# An antibody Fv against a Mesorhizobium carrier domain

The target, a carrier domain-containing protein from Mesorhizobium sp.: MGGMKLIREVYTGVDWPLLDSFGEHRPSRLMQDQVTEAIYAAIEEVNLQLPHEQRLEKSLQTRFFGPDGSGLDSLGLVNLIVLVEQKVEEHAGKSISLVNDEVMSLSDSPFESVAKLSNFITSQLQS

The starting antibody Fv: VH: EVQLVESGGGLVQPGGSLRLSCAASGFNLGMFDMVWVRQAPGKGLEWVAFIRLFTDNKYYADTMKGRFTISRDNSKNTLYLQMNSLRAEDTAVYYCTRFGPLKELRNVWGQGTLVTVSS VL: DIQMTQSPSSLSASVGDRVTITCSASSSVSYVYWYQQKPGKSPKPWIYRTSNLYSGVPSRFSGSGSGTDFTLTISSLQPEDFATYYCQHYSSSSYTFGQGTKVEIK

The site spans a loop from Phe65 to Asp73, a helix from Ser74 to Val82, and a partly helical stretch from Val99 to Phe111. Antibody residues carry H: (heavy) or L: (light), numbered sequentially along each chain; unprefixed residues are the target's. All structures and binding verdicts here come from computation, not experiment. Each variant is made from the incumbent, the best design so far, and compared with it.

## The loops around Ser74

H:Pro101, in CDR-H3, rests against Val78. What does H:p.Pro101Gly do?

Result: Predicted binding is far weaker, with no reliable pose. Glycine removes the ring and frees the backbone, probably costing both packing and loop shape.

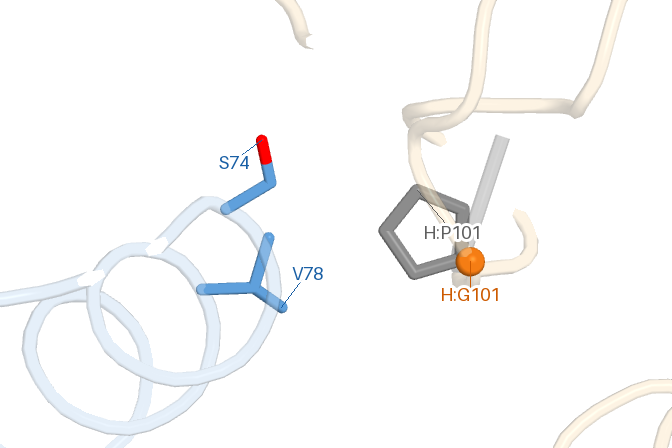
H:p.Pro101Gly near Ser74 and Val78, with the old side chain gray, the new one orange and target residues blue. Throughout, dashed lines are the polar contacts of just the one model drawn; the discussion ignores those that don't recur across predictions.

H:Leu53, in CDR-H2, contacts Phe65, Asp73 and Ser74, while L:Ser91, in CDR-L3, has no steady partner. How does H:p.Leu53Ala fare with L:p.Ser91Arg?

Result: The pair is expected to reduce affinity greatly, and placement becomes uncertain. Lost leucine packing could explain this, but so could the bulky arginine.

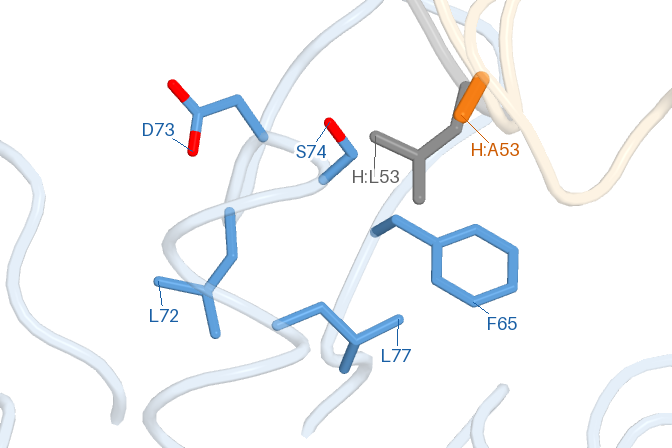
H:p.Leu53Ala with Phe65, Asp73, Ser74 and Leu77.

L:Tyr90, in CDR-L3, lies against Ser74 and Leu75. What follows from L:p.Tyr90Ser?

Result: Predicted binding is much weaker, and no clear pose emerges. Serine keeps a hydroxyl but presumably lacks the ring's reach and surface.

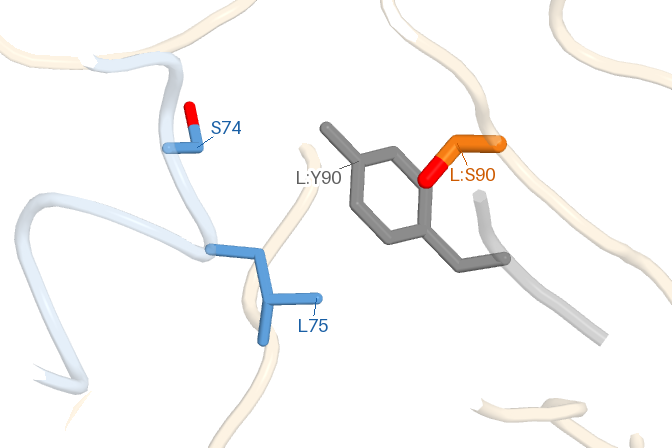
L:p.Tyr90Ser with Ser74 and Leu75.

And what of L:p.Tyr90Trp, a larger ring at that same contact?

Result: A large reduction in affinity is expected, again without a dependable pose. Aromaticity seems insufficient; tyrosine's shape or hydroxyl may matter.

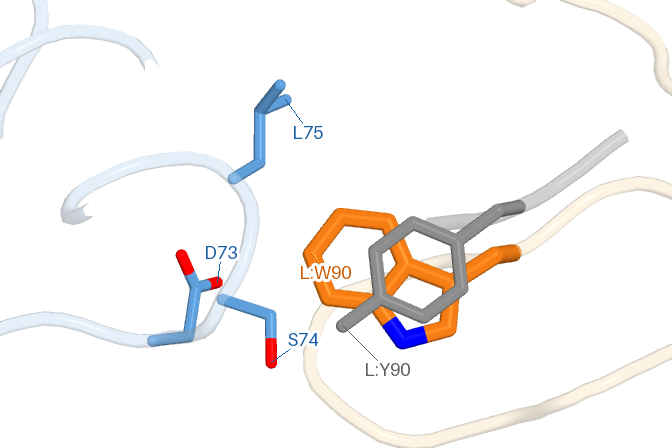
L:p.Tyr90Trp with Asp73, Ser74 and Leu75.

What happens when H:p.Leu53Glu brings a charge to leucine's place beside Phe65, Asp73 and Ser74?

Result: Predicted binding is far weaker and the pose unresolved, so the starting design remains the incumbent. A carboxylate likely sits poorly between a hydrophobic ring and another acid.

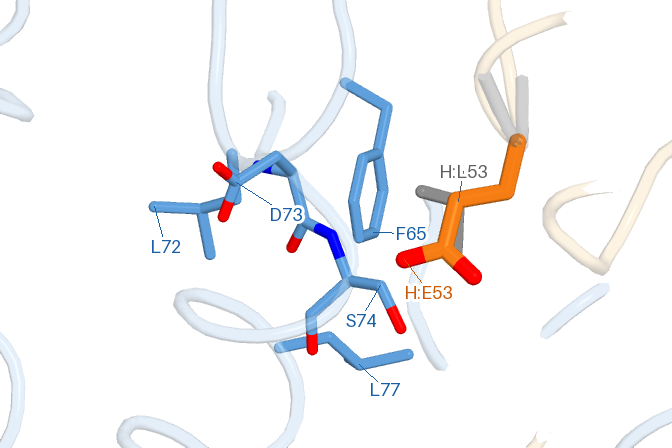
H:p.Leu53Glu laid onto the earlier design's pose, with Phe65, Asp73, Ser74 and Leu77.

## Along Leu75 and Val78

H:Leu102, in CDR-H3, touches Val78. What does H:p.Leu102Arg bring?

Result: Predicted binding is stronger, and this variant becomes the incumbent. Arginine contacts both Val78 and Val82, its long stem plausibly covering more helix while its charge stays exposed. Elsewhere, H:Asn57 gains contact with Gly69, H:Leu105 with Asp101, and L:Tyr31 with Leu75.

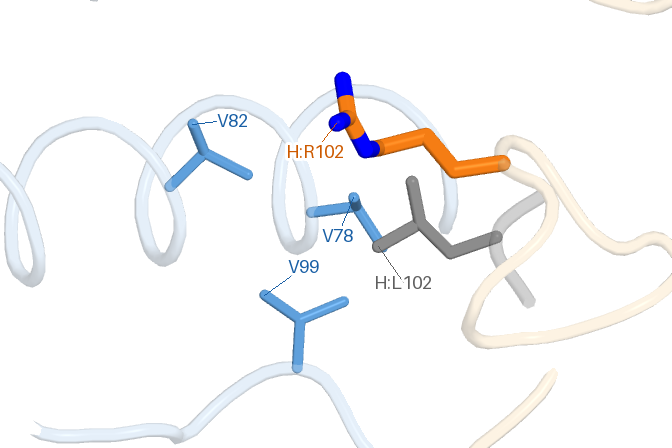
H:p.Leu102Arg with Val78, Val82 and Val99.

L:Tyr31, in CDR-L1, now meets Leu75. How does removing its hydroxyl with L:p.Tyr31Phe play out?

Result: Predicted binding is about the same, and the incumbent stays. Phenylalanine still meets Leu75, suggesting the ring suffices. H:Arg52 gains a hydrogen bond to the Leu72 backbone and H:Pro101 a contact with Ser74, while L:Arg49 loses its hydrogen bond to Asn79.

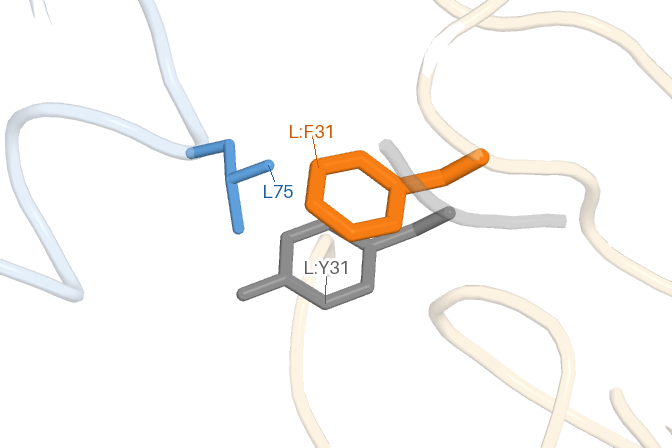
L:p.Tyr31Phe beside Leu75.

## From Gly69 across to Val99

In CDR-H2, H:Leu53 contacts Phe65 and Ser74, and H:Asn57 touches Gly69 and hydrogen-bonds to its backbone. What comes of H:p.Leu53Ser with H:p.Asn57Pro?

Result: Together they are expected to reduce affinity sharply, leaving the pose in doubt. Serine offers little hydrophobic surface and proline cannot donate a hydrogen bond; either could be responsible.

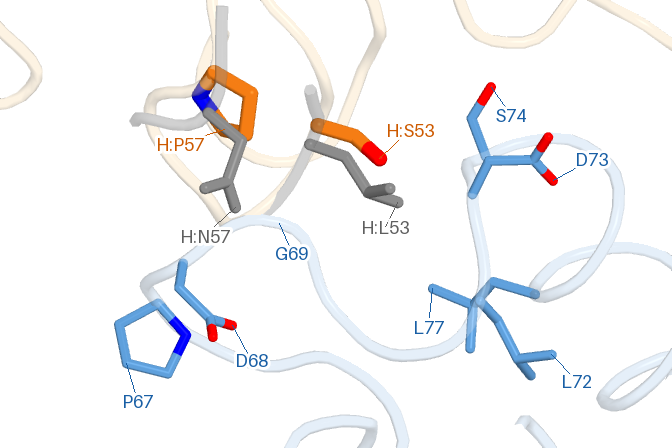
H:p.Leu53Ser and H:p.Asn57Pro with Pro67, Gly69, Asp73 and Ser74.

H:Phe99, in CDR-H3, leans on Ser74. What is the effect of H:p.Phe99Met?

Result: Predicted binding is much weaker, with no trustworthy pose. One contact hardly explains so much; the rigid ring may also brace the antibody's loops.

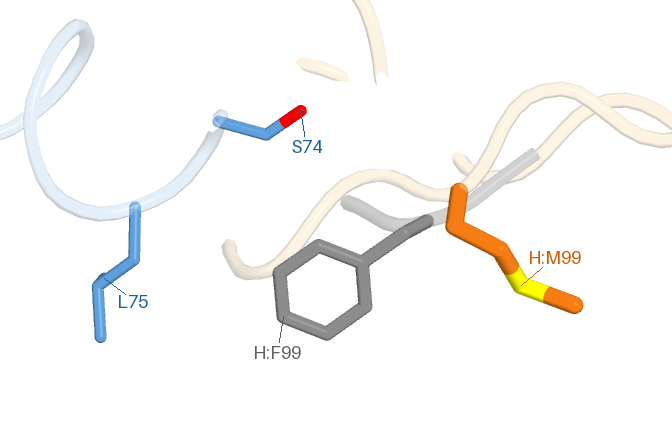
H:p.Phe99Met with Ser74 and Leu75.

L:Tyr33, in CDR-L1, grazes Leu75, and L:Ser92, in CDR-L3, grazes Asp73. What about L:p.Tyr33Met plus L:p.Ser92Ile?

Result: Predicted binding is far weaker, and the antibody finds no settled position. Such faint contacts do not explain the loss, and neither substitution can be singled out.

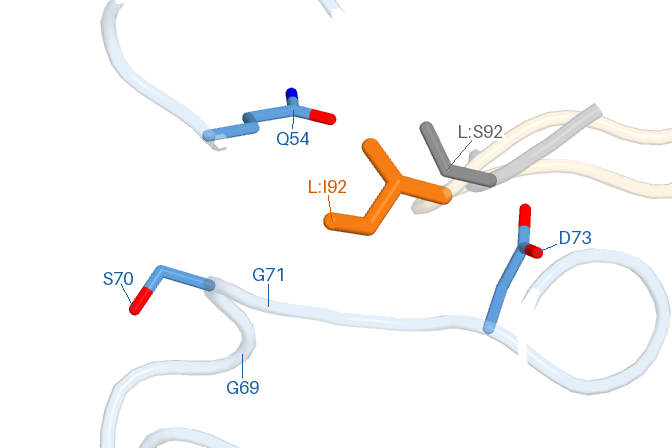
L:p.Ser92Ile with Gly69, Ser70, Gly71 and Asp73.

In the incumbent, L:Tyr90 contacts Asp73 and Leu75 and hydrogen-bonds to the Ser74 backbone, while L:Ser92 only brushes Asp73. Where do L:p.Tyr90Leu and L:p.Ser92Gly lead?

Result: They are expected to reduce affinity greatly, without a credible pose. Like serine and tryptophan, leucine probably cannot reproduce tyrosine's fit, though the glycine may contribute.

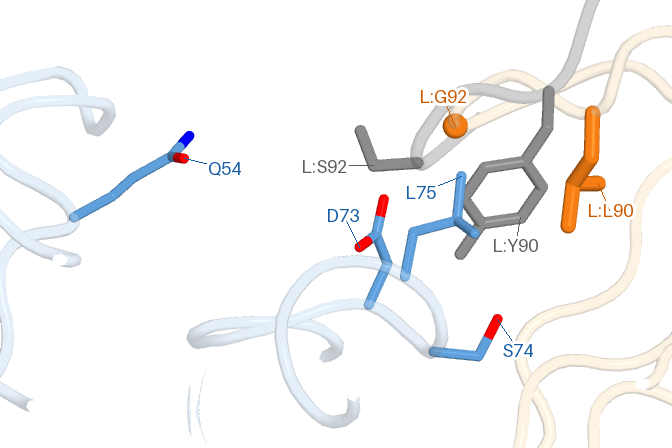
L:p.Tyr90Leu and L:p.Ser92Gly with Asp73, Ser74 and Leu75.

H:Pro101 now touches Leu75 as well as Val78. How does H:p.Pro101Val compare?

Result: Predicted binding is far weaker, and the pose is unclear. Valine supplies hydrophobic bulk yet fares as glycine does, suggesting that proline's ring and backbone constraint matter.

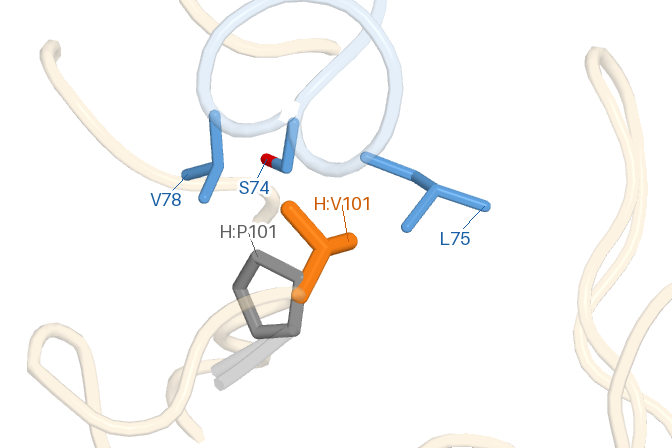
H:p.Pro101Val laid onto the earlier design's pose, with Ser74, Leu75 and Val78.

H:Glu104, in CDR-H3, sits against Val99. What does H:p.Glu104His change?

Result: A steep reduction in affinity is expected, with no reliable placement. The Val99 contact does not readily account for this; glutamate's charge or flexibility might support the loop.

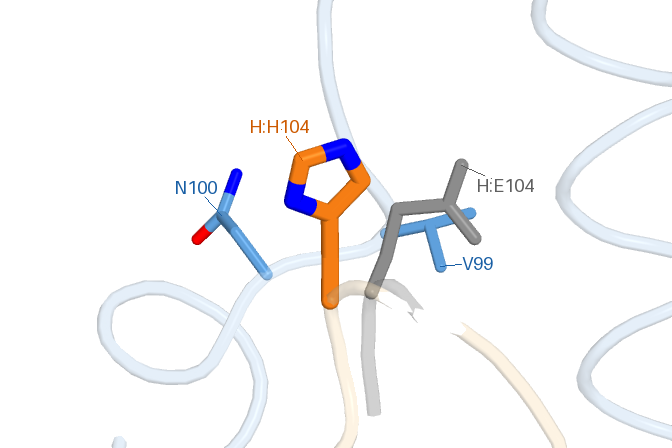
H:p.Glu104His with Val99 and Asn100.

H:Arg52, in CDR-H2, contacts Asp73 and hydrogen-bonds to the Gly69 backbone. What results from H:p.Arg52Asn?

Result: Predicted binding is much weaker and the pose uncertain, leaving the H:Arg102 design as incumbent. Asparagine is probably too short, and it offers no positive charge to this acidic loop.

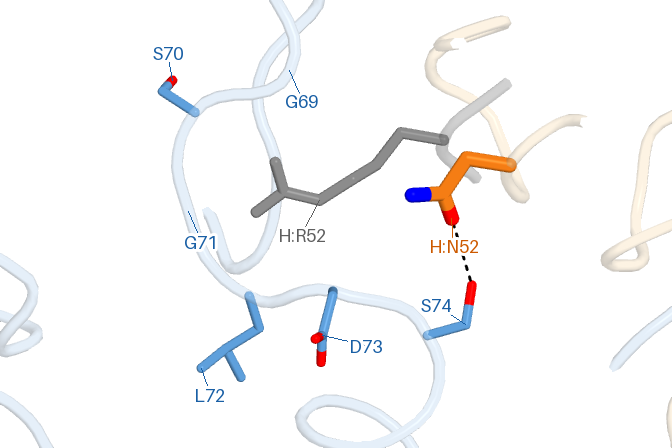
H:p.Arg52Asn with Gly69, Leu72 and Asp73.

## Around Met104

H:Met31, in CDR-H1, contacts Met104, while H:Thr55, in CDR-H2, skims Phe65 and Gly66. How do H:p.Met31Tyr and H:p.Thr55Val fare together?

Result: They are expected to enhance affinity greatly, and both enter the incumbent. Tyrosine contacts Met104, Leu106, Ser109 and Phe111 and hydrogen-bonds to the Leu106 backbone; valine merely skims Phe65, Gly66 and Pro67. A ring with a polar tip plausibly suits this hydrophobic patch, but neither substitution is tested alone.

Elsewhere, H:Val2 reaches Asp101, and H:Asn28 and H:Arg52 gain hydrogen bonds to the Met104 and Leu72 backbones, respectively. H:Phe54 loses contact with Ser109, H:Asn57 its packing against Gly69, and H:Leu105 its contact with Asp101.

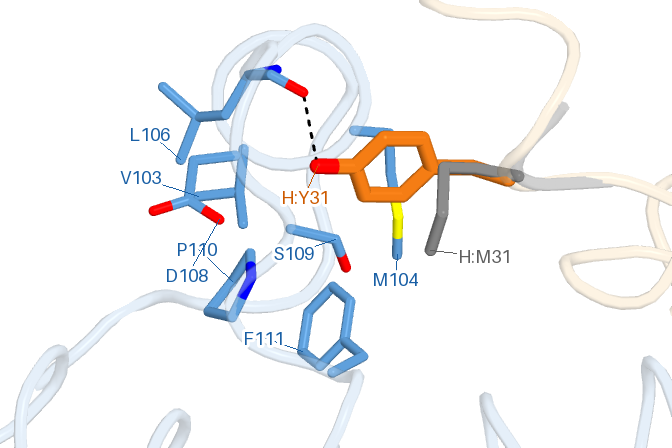
H:p.Met31Tyr with Met104, Leu106, Ser109 and Phe111.

The neighboring H:Phe32 also rests on Met104. What does H:p.Phe32His do?

Result: Predicted binding is stronger, making this variant the incumbent. Histidine scarcely touches Met104, but H:Phe27 gains contact with Asp101 and H:Tyr31 with Ser105, while the H:Asn28 backbone hydrogen bond moves from Met104 to Ser105. The smaller ring may let CDR-H1 settle differently.

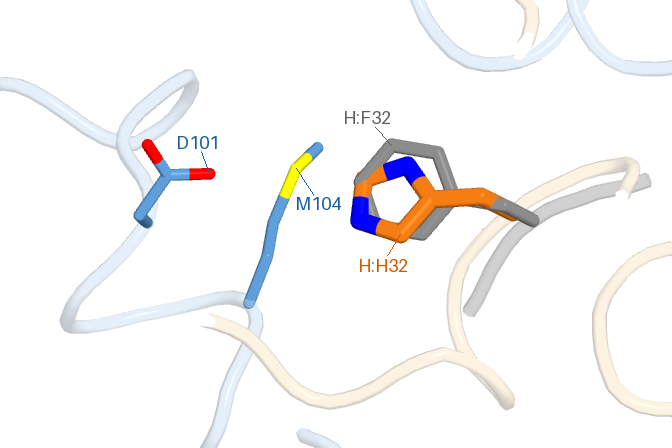
H:p.Phe32His with Asp101 and Met104.

## The whole interface

The best design carries H:p.Met31Tyr, H:p.Phe32His, H:p.Thr55Val and H:p.Leu102Arg. Its predicted binding is far stronger than the starting design's, and its interface is modelled with confidence.

Its sequence: VH: EVQLVESGGGLVQPGGSLRLSCAASGFNLGYHDMVWVRQAPGKGLEWVAFIRLFVDNKYYADTMKGRFTISRDNSKNTLYLQMNSLRAEDTAVYYCTRFGPRKELRNVWGQGTLVTVSS VL: DIQMTQSPSSLSASVGDRVTITCSASSSVSYVYWYQQKPGKSPKPWIYRTSNLYSGVPSRFSGSGSGTDFTLTISSLQPEDFATYYCQHYSSSSYTFGQGTKVEIK

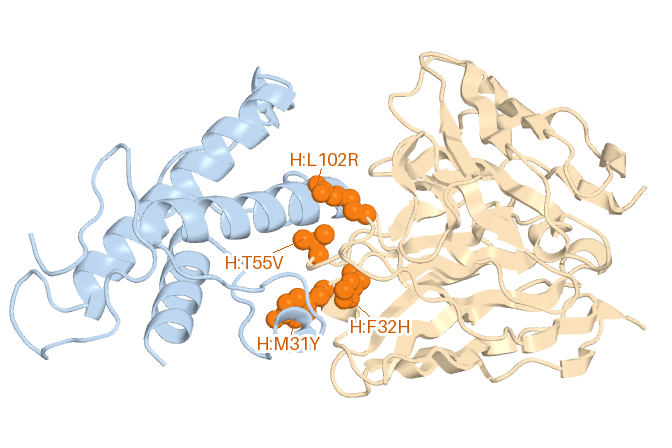
The final complex, with the target pale blue, the binder pale orange and side chains that differ from the start as orange spheres.

Around Asp73 to Leu75, the predictions favor a close fit: L:Tyr90 for packing and hydrogen bonds, hydrophobic H:Leu53 toward Phe65, and long, positive H:Arg52 for the Gly69 and Leu72 backbones. Either tyrosine or phenylalanine serves at L:31.

Along the helix, they favor rigid H:Pro101 and long H:Arg102, which in the final model contacts Leu75 and Val78 and hydrogen-bonds to Asn79. From Met104 to Phe111, they favor H:Tyr31, introduced together with H:Val55, beside the smaller ring of H:His32. H:Arg98 retains its salt bridge with Asp101.

The predictions argue against an acid at H:53, a shorter, neutral side chain at H:52, and replacing H:Pro101 or L:Tyr90. They also favor keeping H:Phe99 and H:Glu104, whose modest contacts appear to understate their importance.